# Side-chain swaps in a minibinder against a HAD family phosphatase

The target is a HAD family phosphatase from a Deltaproteobacteria bacterium.

Target sequence: MDRDRDSCSLGIIFDLDGVIIDSEGLQYRAYCRVLQPFGVQVTREEYGREWIAGGRGPEYAVKKYNLPMAPDQLRALKNPVYQELLHSEVTLMPGAVAALARLGTTFPIALATNSKRDEVDYVMDRFELRGYFAAIVTREDYVGAKPEPAAFLTAAARLGLPPDRCVVIEDAHKGVVAAHRAGCLCIAVPHDFTIDNDFTLATRVVKSLDEISVDLIESLVLTR

Starting binder sequence: MSELAEVIERMLEFLAEYEESDGDGDDLVRRLVRMIREPFPGMSSEDAVALIAEVFAEFARRRR

Backbone model:
Amino acid sequence: MDRDRDSCSLGIIFDLDGVIIDSEGLQYRAYCRVLQPFGVQVTREEYGREWIAGGRGPEYAVKKYNLPMAPDQLRALKNPVYQELLHSEVTLMPGAVAALARLGTTFPIALATNSKRDEVDYVMDRFELRGYFAAIVTREDYVGAKPEPAAFLTAAARLGLPPDRCVVIEDAHKGVVAAHRAGCLCIAVPHDFTIDNDFTLATRVVKSLDEISVDLIESLVLTR
Amino acid sequence: MSELAEVIERMLEFLAEYEESDGDGDDLVRRLVRMIREPFPGMSSEDAVALIAEVFAEFARRRR
């Protein structure tokens, strides 16, 4: 069988936060600022291990520090601060545009994110990224946020591909679980906040987006 | 009473009457931010949120 024909039947699905944009540090800073009135300081290490790796988010902090609000309220309190930081300070993850350009020459690319459309639209416009994506799936497009598989199933459907012909690129445990549940292959690209996450369900773990080549994508599918 | 102190007391009264069935956390926070920004339209979101956090803390202290 011609290898080029097999490559034409593959698709790539990118997560947004922590893969394309360097947003987790902004989330961390936003939480730190809203926790300051309570005399609470959360280290970057605690945030990564307890909030991110454990999938607990603000529930951990509310319980640990006996905060006078529900976890949902703490998250909501943080959101306006996060939005201001996003609009003033967001940057691309190292190698993000190069990876989109490199893989996009061979594979159709979709975006699938837990983020809402207005945040995604802002990022797409600010960094001129829309042209890389054959499909963009935002939180409004499906039911059940990651770690549920719906975002990736929706993206695969919009690419016109079965999930087992799609490779998800993710930074975090909940996204890796979502990809696994969808029946997709998954490359995990951890960063400082997700380094301690459980990536045992990922097909491959790499150190940076620069390691993700057309050859790597094709090799993962052939060995499935 | 200063304008800020009046807004703080209105937020405390609002929290006392707010029930979980009235909305989610996003609804609650959005309404509290509106209560601050109407009289103080130049206040940044960061400053408004910091004040709301202090209101939650004060609300909890009053219930003890």
């Amino acid at each position: 069988m011609d290898r080029d024909r097999d490559s034409c039947s593959l698709g790539i699905i990118f997560d947004l936060d922590g893969v394309i944009i360097d947003s987790e540090g902004l989330q961390y800073r936003a939480y730190c600022r809203v926790l300051q009135p309570f005399g609470v300081q959360v280290t970057r290490e605690e945030y990564g291990r307890e909030w991110i790796a454990g999938g607990r988010g603000p529930e951990y902090a509310v319980k640990k520090y006996n905060l006078p609000m529900a976890p949902d309220q703490l998250r909501a309190l943080k959101n306006p601060v996060y939005q201001e930081l996003l609009h003033s300070e967001v940057t691309l993850m190292p190698g993000a545009v190069a990876a989109l350009a490199r893989l996009g020459t061979t594979f159709p690319i979709a975006l699938a994110t837990n983020s809402k459309r207005d945040e995604v639209d802002y990022v797409m416009d600010r960094f001129e990224l829309r042209g890389y994506f054959a499909a963009i799936v935002t939180r409004e497009d499906y039911v059940g946020a990651k770690p549920e598989p719906a975002a990736f199933l929706t993206a695969a459907a919009r690419l016109g591909l079965p999930p087992d012909r799609c490779v998800v690129i993710e930074d975090a445990h909940k996204g890796v679980v979502a990809a696994h549940r969808a029946g997709c292959l998954c490359i995990a690209v951890p960063h400082d906040f997700t380094i301690d996450n459980d990536f045992t369900l990922a097909t491959r773990v790499v150190k940076s987006l620069d390691e993700i080549s057309v050859d790597l994508i094709e090799s993962l599918v052939l060995t499935r | 009473m200063s304008e800020l102190a009046e807004v703080i007391e209105r937020m405390l009264e609002f929290l006392a009457e707010y029930e979980e069935s009235d909305g989610d956390g996003d609804d609650l926070v959005r309404r509290l931010v509106r209560m601050i920004r109407e009289p103080f339209p130049g206040m940044s979101s960061e400053d408004a949120v910091a004040l709301i956090a202090e209101v939650f803390a004060e609300f909890a202290r009053r219930r003890r």

All structures and binding outcomes described here are computational predictions, and none has been measured.

## Contacts along the target helix around L77

The first mutant, D26V+V29Y, was predicted to bind much worse than the starting design, which served as the initial reference. Both positions lie in the binder's second helix, where D26 had only grazed the target's A76 and N79, while V29 had rested against its A76 and L77. The mutant could not be placed reliably on the target. Tyrosine may have been too bulky for the space that valine filled, but the removal of a charge at position 26 could equally have been responsible.

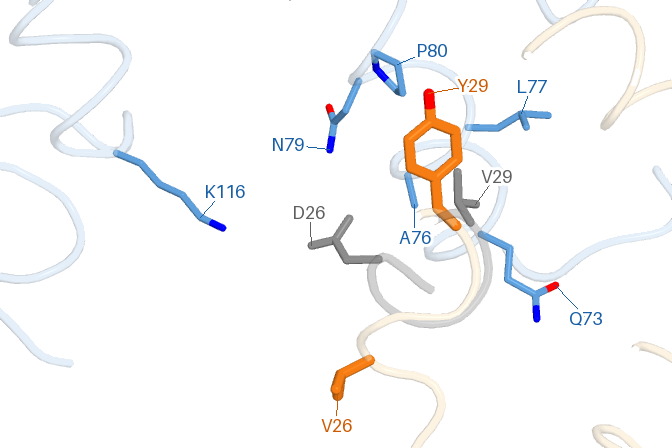
D26V+V29Y is laid onto the earlier design's pose near target residues A76, L77 and N79, with old side chains in gray, new ones in orange and target residues in blue. These views use one predicted model apiece and draw its polar contacts as dashes; the discussion ignores those that don't recur across predictions.

With I52L, in the binder's third helix, predicted binding was sharply reduced. I52 had packed against the target's L77, and the leucine version yielded no dependable model of the complex. The two side chains are equal in size and similarly hydrophobic, but isoleucine branches closer to the backbone. The result suggested that this contact depended on shape as well as on nonpolar character.

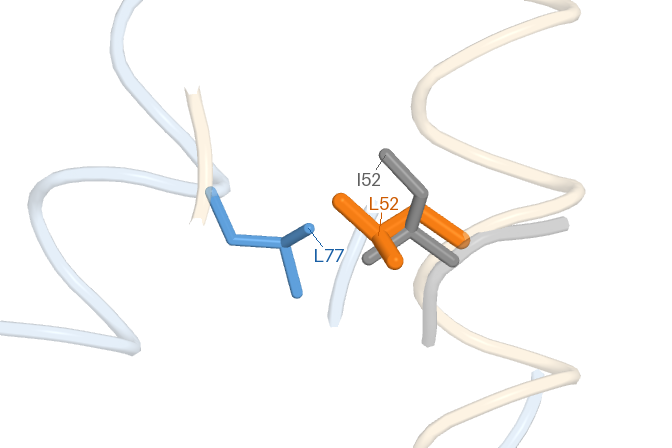
I52L is shown beside the target's L77.

D26T+S45D also greatly reduced predicted binding and left the binder's position uncertain. In the reference, S45 of the third helix had lain against the target's P80 and E84 and formed hydrogen bonds with E84. An aspartate there would put a negative charge beside that glutamate, a plausible source of repulsion. However, the simultaneous swap at the edge of the site meant that S45D could not be blamed on its own.

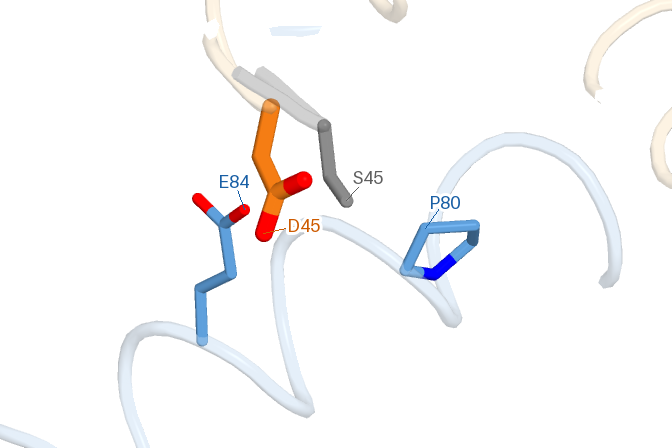
S45D is superimposed on the earlier design's pose, next to the target's P80 and E84.

The mutant V29G+S45N was predicted to bind far worse, again without a trustworthy pose. Glycine removed the side chain that had covered the target's A76 and L77, and it also tends to destabilize helices. Asparagine is neutral and can form hydrogen bonds, but it may not have reproduced the geometry of serine against the target's E84. The two effects could not be separated.

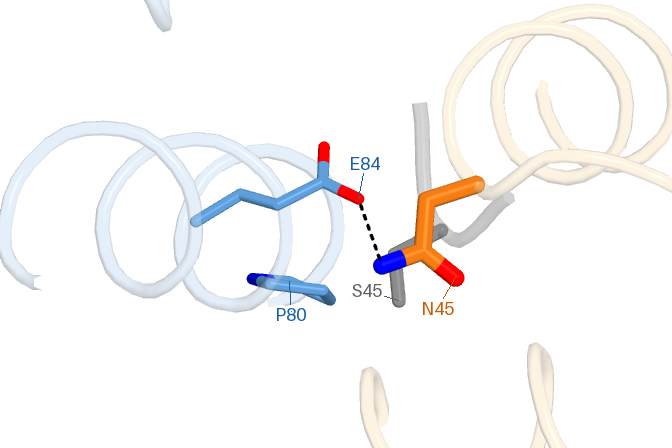
S45N is shown with target residues P80 and E84.

## The P37 and F38 patch and the rim of the site

A53F caused a large reduction in predicted binding. The methyl group of A53, on the binder's third helix, had fitted against the target's P37 and F38. No convincing complex emerged with phenylalanine in its place. Although an aromatic ring suits such nonpolar neighbors chemically, the helix probably approached too closely here to leave room for one.

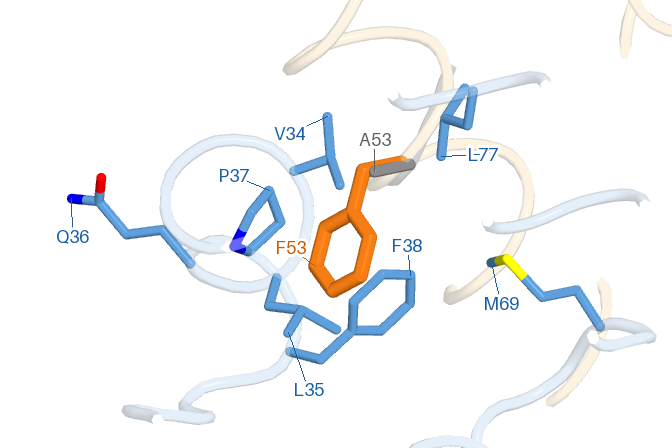
A53F is laid onto the earlier design's pose among target residues that include V34, P37, F38 and L77.

D26T, now made alone, was predicted to bind much worse and gave no reliable pose. The faint contact of D26 with the target's A76 and N79 did not explain so large an effect. Aspartate may have supported the beginning of the binder's second helix, or contributed a useful negative charge. Because this swap was damaging by itself, the earlier D26T+S45D result said little about position 45.

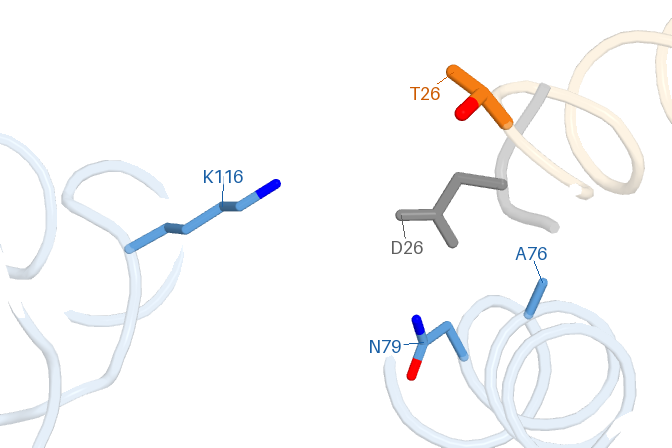
D26T is shown near the target's A76, N79 and K116.

Predicted binding was improved by V29I+A50F. I29 kept valine's contacts with the target's A76 and L77 while offering an additional carbon. On the binder's third helix, A50 had scarcely reached the target's P37, whereas F50 packed against it, as aromatic rings often do with proline. Either swap, or both, could have helped by burying more nonpolar surface. The pair was carried forward as the new reference.

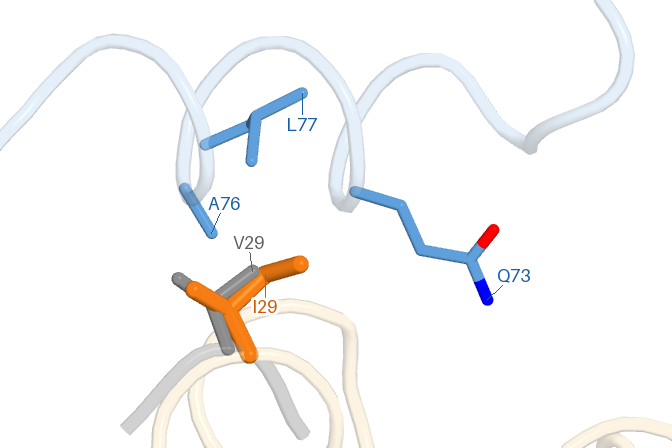
V29I is shown against target residues Q73, A76 and L77.

## Polar and nonpolar partners across both target helices

The L28R mutant was predicted to bind far worse than this reference. L28, in the binder's second helix, had packed against the target's Q73, but arginine made only glancing contact with it. The backbone hydrogen bond from the binder's G25 to the target's D72 also disappeared. A compact hydrophobic side chain seemed to seat this end of the helix better than a long, charged one, even though its partner was polar.

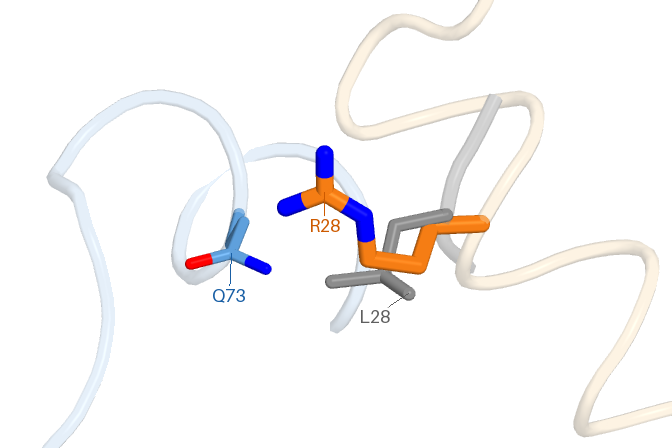
L28R is shown beside the target's Q73.

For I29R+F50H, predicted binding was heavily reduced. R29 formed a hydrogen bond to the backbone of the target's A76 and lay against its L77 and P80. H50, however, only brushed the target's R33 and P37, and the binder's S45 lost its backbone hydrogen bond to the target's E84. Both swaps put polar groups on largely nonpolar surface, and the new hydrogen bond apparently did not make up for the changes.

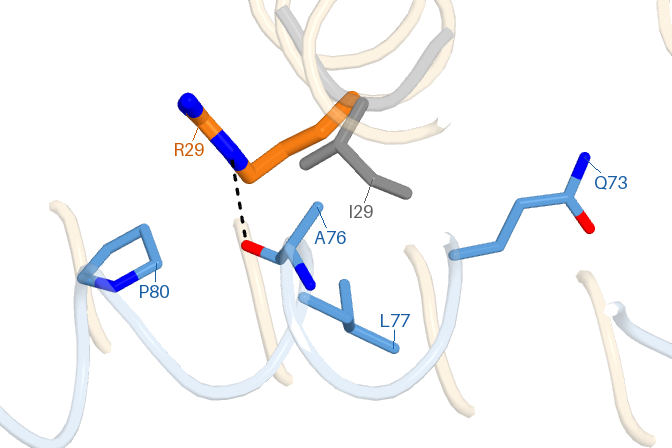
I29R is shown with target residues Q73, A76, L77 and P80.

D26I+E46R was likewise predicted to bind much worse, and its placement on the target was unresolved. E46, on the binder's third helix, had formed a salt bridge with the target's R33 while sitting near the like-charged E84. Arginine might have suited E84, but it would have faced R33 with a second positive charge. The charge reversal was not the only suspect, since every mutant lacking the binder's D26 had failed to give a credible pose.

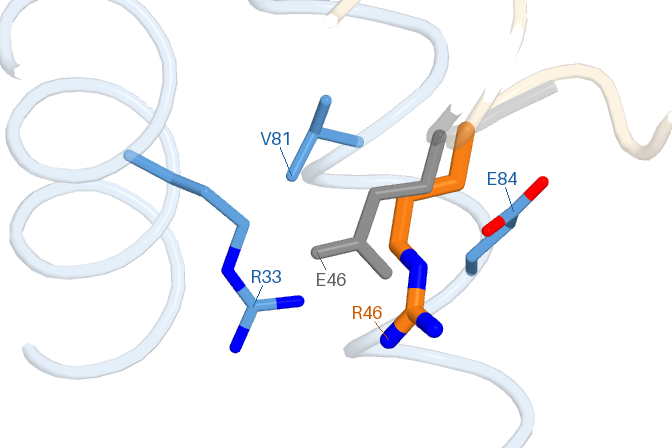
E46R is shown among the target's R33, V81 and E84.

## The two ends of the binder's third helix

F56L strongly reduced predicted binding. The binder's F56 had spanned the target's F38 and the loop residue M69, while leucine retained only the F38 contact. Elsewhere, the binder's E46 gained contact with the target's V81, but its G25 and L28 lost their hold on the target's D72 and Q73. The larger ring may therefore have helped set the angle of the whole binder.

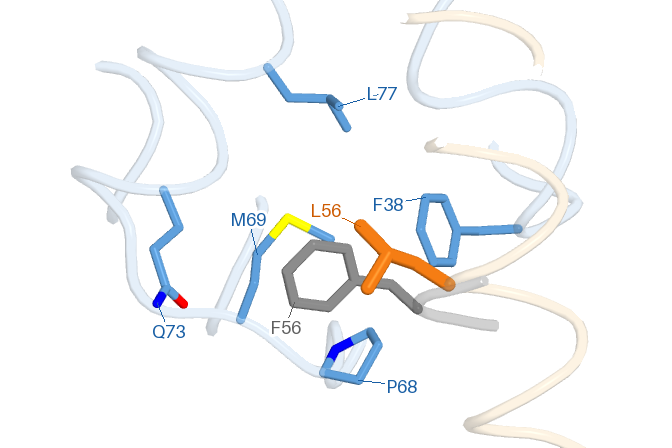
F56L is shown with target residues F38, P68, M69, Q73 and L77.

The single swap S45Y improved predicted binding. In the reference, serine had contacted the target's E84 and made a backbone hydrogen bond to it. Tyrosine instead packed against the target's P80 and V81 and formed a hydrogen bond to the backbone of L77. The binder's V49 gave up its contacts with P80 and V81, and its F56 gained one with the target's Q73. Tyrosine probably suited this site because its ring covered nonpolar surface while its hydroxyl could reach a polar partner. This mutant became the reference.

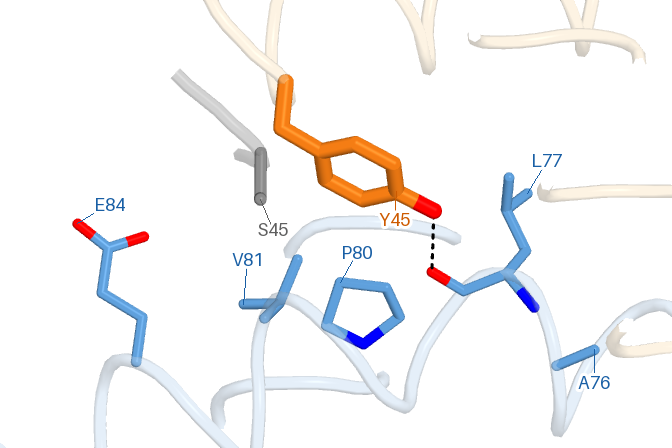
S45Y is shown near the target's L77, P80, V81 and E84.

P39V+A57L was predicted to bind better still and was adopted as the reference in turn. Toward the far end of the third helix, A57 had made only marginal contact with the target's P68, whereas leucine packed against both P68 and F38. Position 39, in the binder's second helix, had no consistent target contact before or after. The added packing offered the more direct explanation, although replacing a helical proline could also have helped the binder's fold.

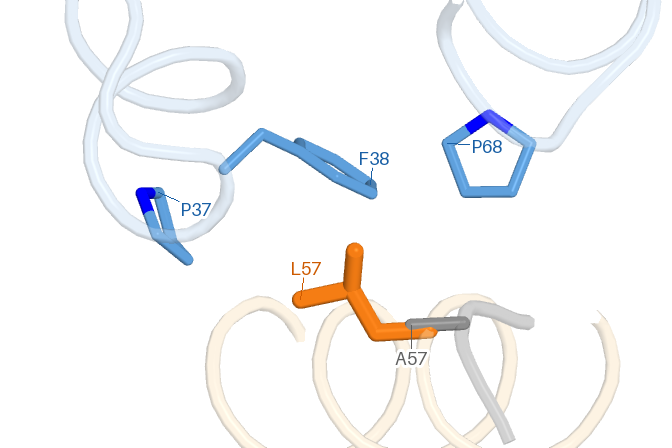
A57L is shown alongside target residues P37, F38 and P68.

## The surface from D72 to V81

Predicted binding was reduced with G25S+V33F, both in the binder's second helix. S25 lay against the target's D72 and Q73 but lacked glycine's backbone hydrogen bond to D72. F33 reached the target's L77 and P80, where valine had made no lasting contact, and the binder's Y45 lost its hydrogen bond to the L77 backbone. The added bulk may have displaced useful interactions, though neither swap was tested alone.

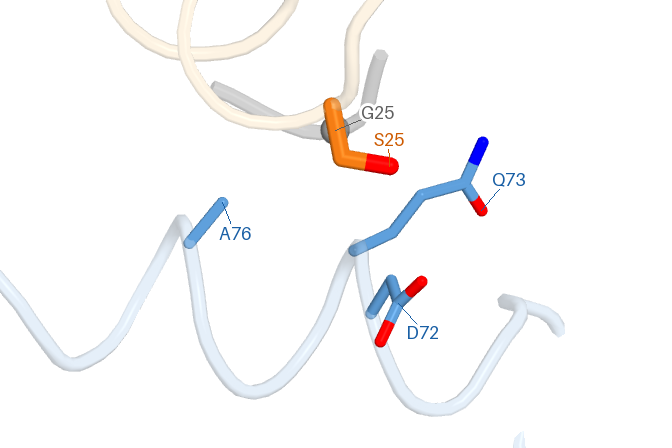
G25S is shown with the target's D72, Q73 and A76.

G25S+V49G was also predicted to bind worse. Serine again traded the hydrogen bond to the target's D72 for simple packing. In the third helix, V49 had rested on the target's V34 and L77, which glycine hardly reached. The binder's Y45 exchanged its L77 hydrogen bond and V81 contact for interactions with the target's E84. Its I29 gained contact with the target's P80, and its F56 left the target's P68. These shifts suggested that the binder had settled differently, perhaps because of a gap left at position 49.

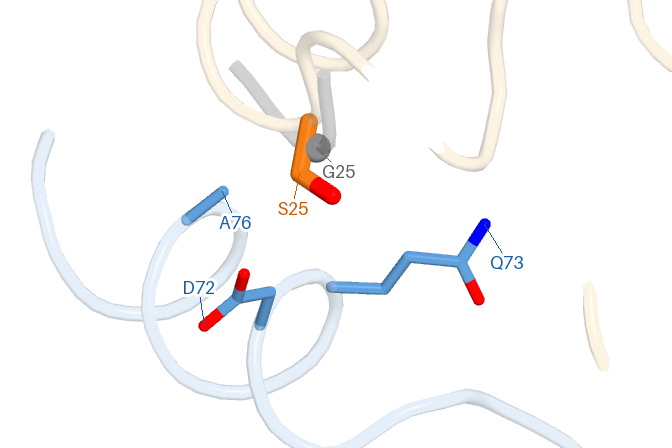
G25S, from the mutant also carrying V49G, is shown near target residues D72, Q73 and A76.

The V33F+E46Y mutant was predicted to bind far worse. Y46 packed against the target's R33 but could not preserve glutamate's salt bridge. F33 again lay on the target's L77 and P80, and the binder's I29 picked up a contact with Q73. As in the other V33F mutant, the binder's Y45 lost its hydrogen bond to the target's L77, hinting that the two rings competed for the same surface. That disturbance and the missing salt bridge could both have contributed.

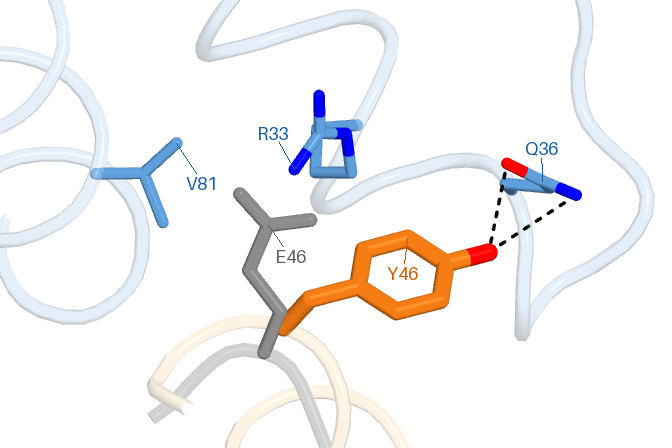
E46Y is shown with the target's R33, Q36 and V81.

## What the target favors

The best design carried V29I+P39V+S45Y+A50F+A57L. It was predicted to bind much better than the starting design, with a confidently modelled interface.

Final binder sequence: MSELAEVIERMLEFLAEYEESDGDGDDLIRRLVRMIREVFPGMSYEDAVFLIAEVFLEFARRRR

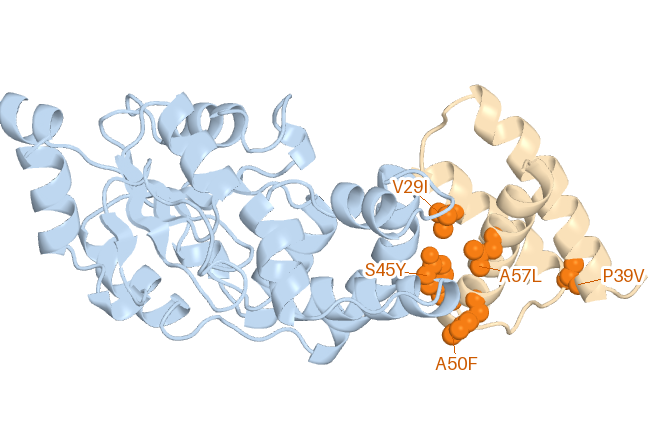
The final complex is shown with the target in pale blue, the binder in pale orange and the side chains that differ from the start as orange spheres.

The predictions favor close-fitting hydrophobic side chains around the target's L77, supplied by the binder's I29, V49 and I52, with tyrosine at position 45 covering the target's P80 and V81 and bonding to the L77 backbone. Along the target's P37, F38, P68 and M69, they favor a small residue at binder position 53 and an aromatic ring at 56. Phenylalanine at 50 and leucine at 57 also fit there, though each arrived with another swap.

At the margins, the predictions support keeping the binder's D26, its L28 against the target's Q73, its G25 for the hydrogen bond to D72, and its E46 for the salt bridge to R33. The evidence for G25 and E46 came only from paired swaps. They argue against arginine at binder position 28, extra bulk at 53, a smaller side chain at 56 and even the subtle change of shape from isoleucine to leucine at 52. More tentatively, they disfavor a ring at 33, glycine at 29 or 49, and polar replacements at 29 or 50.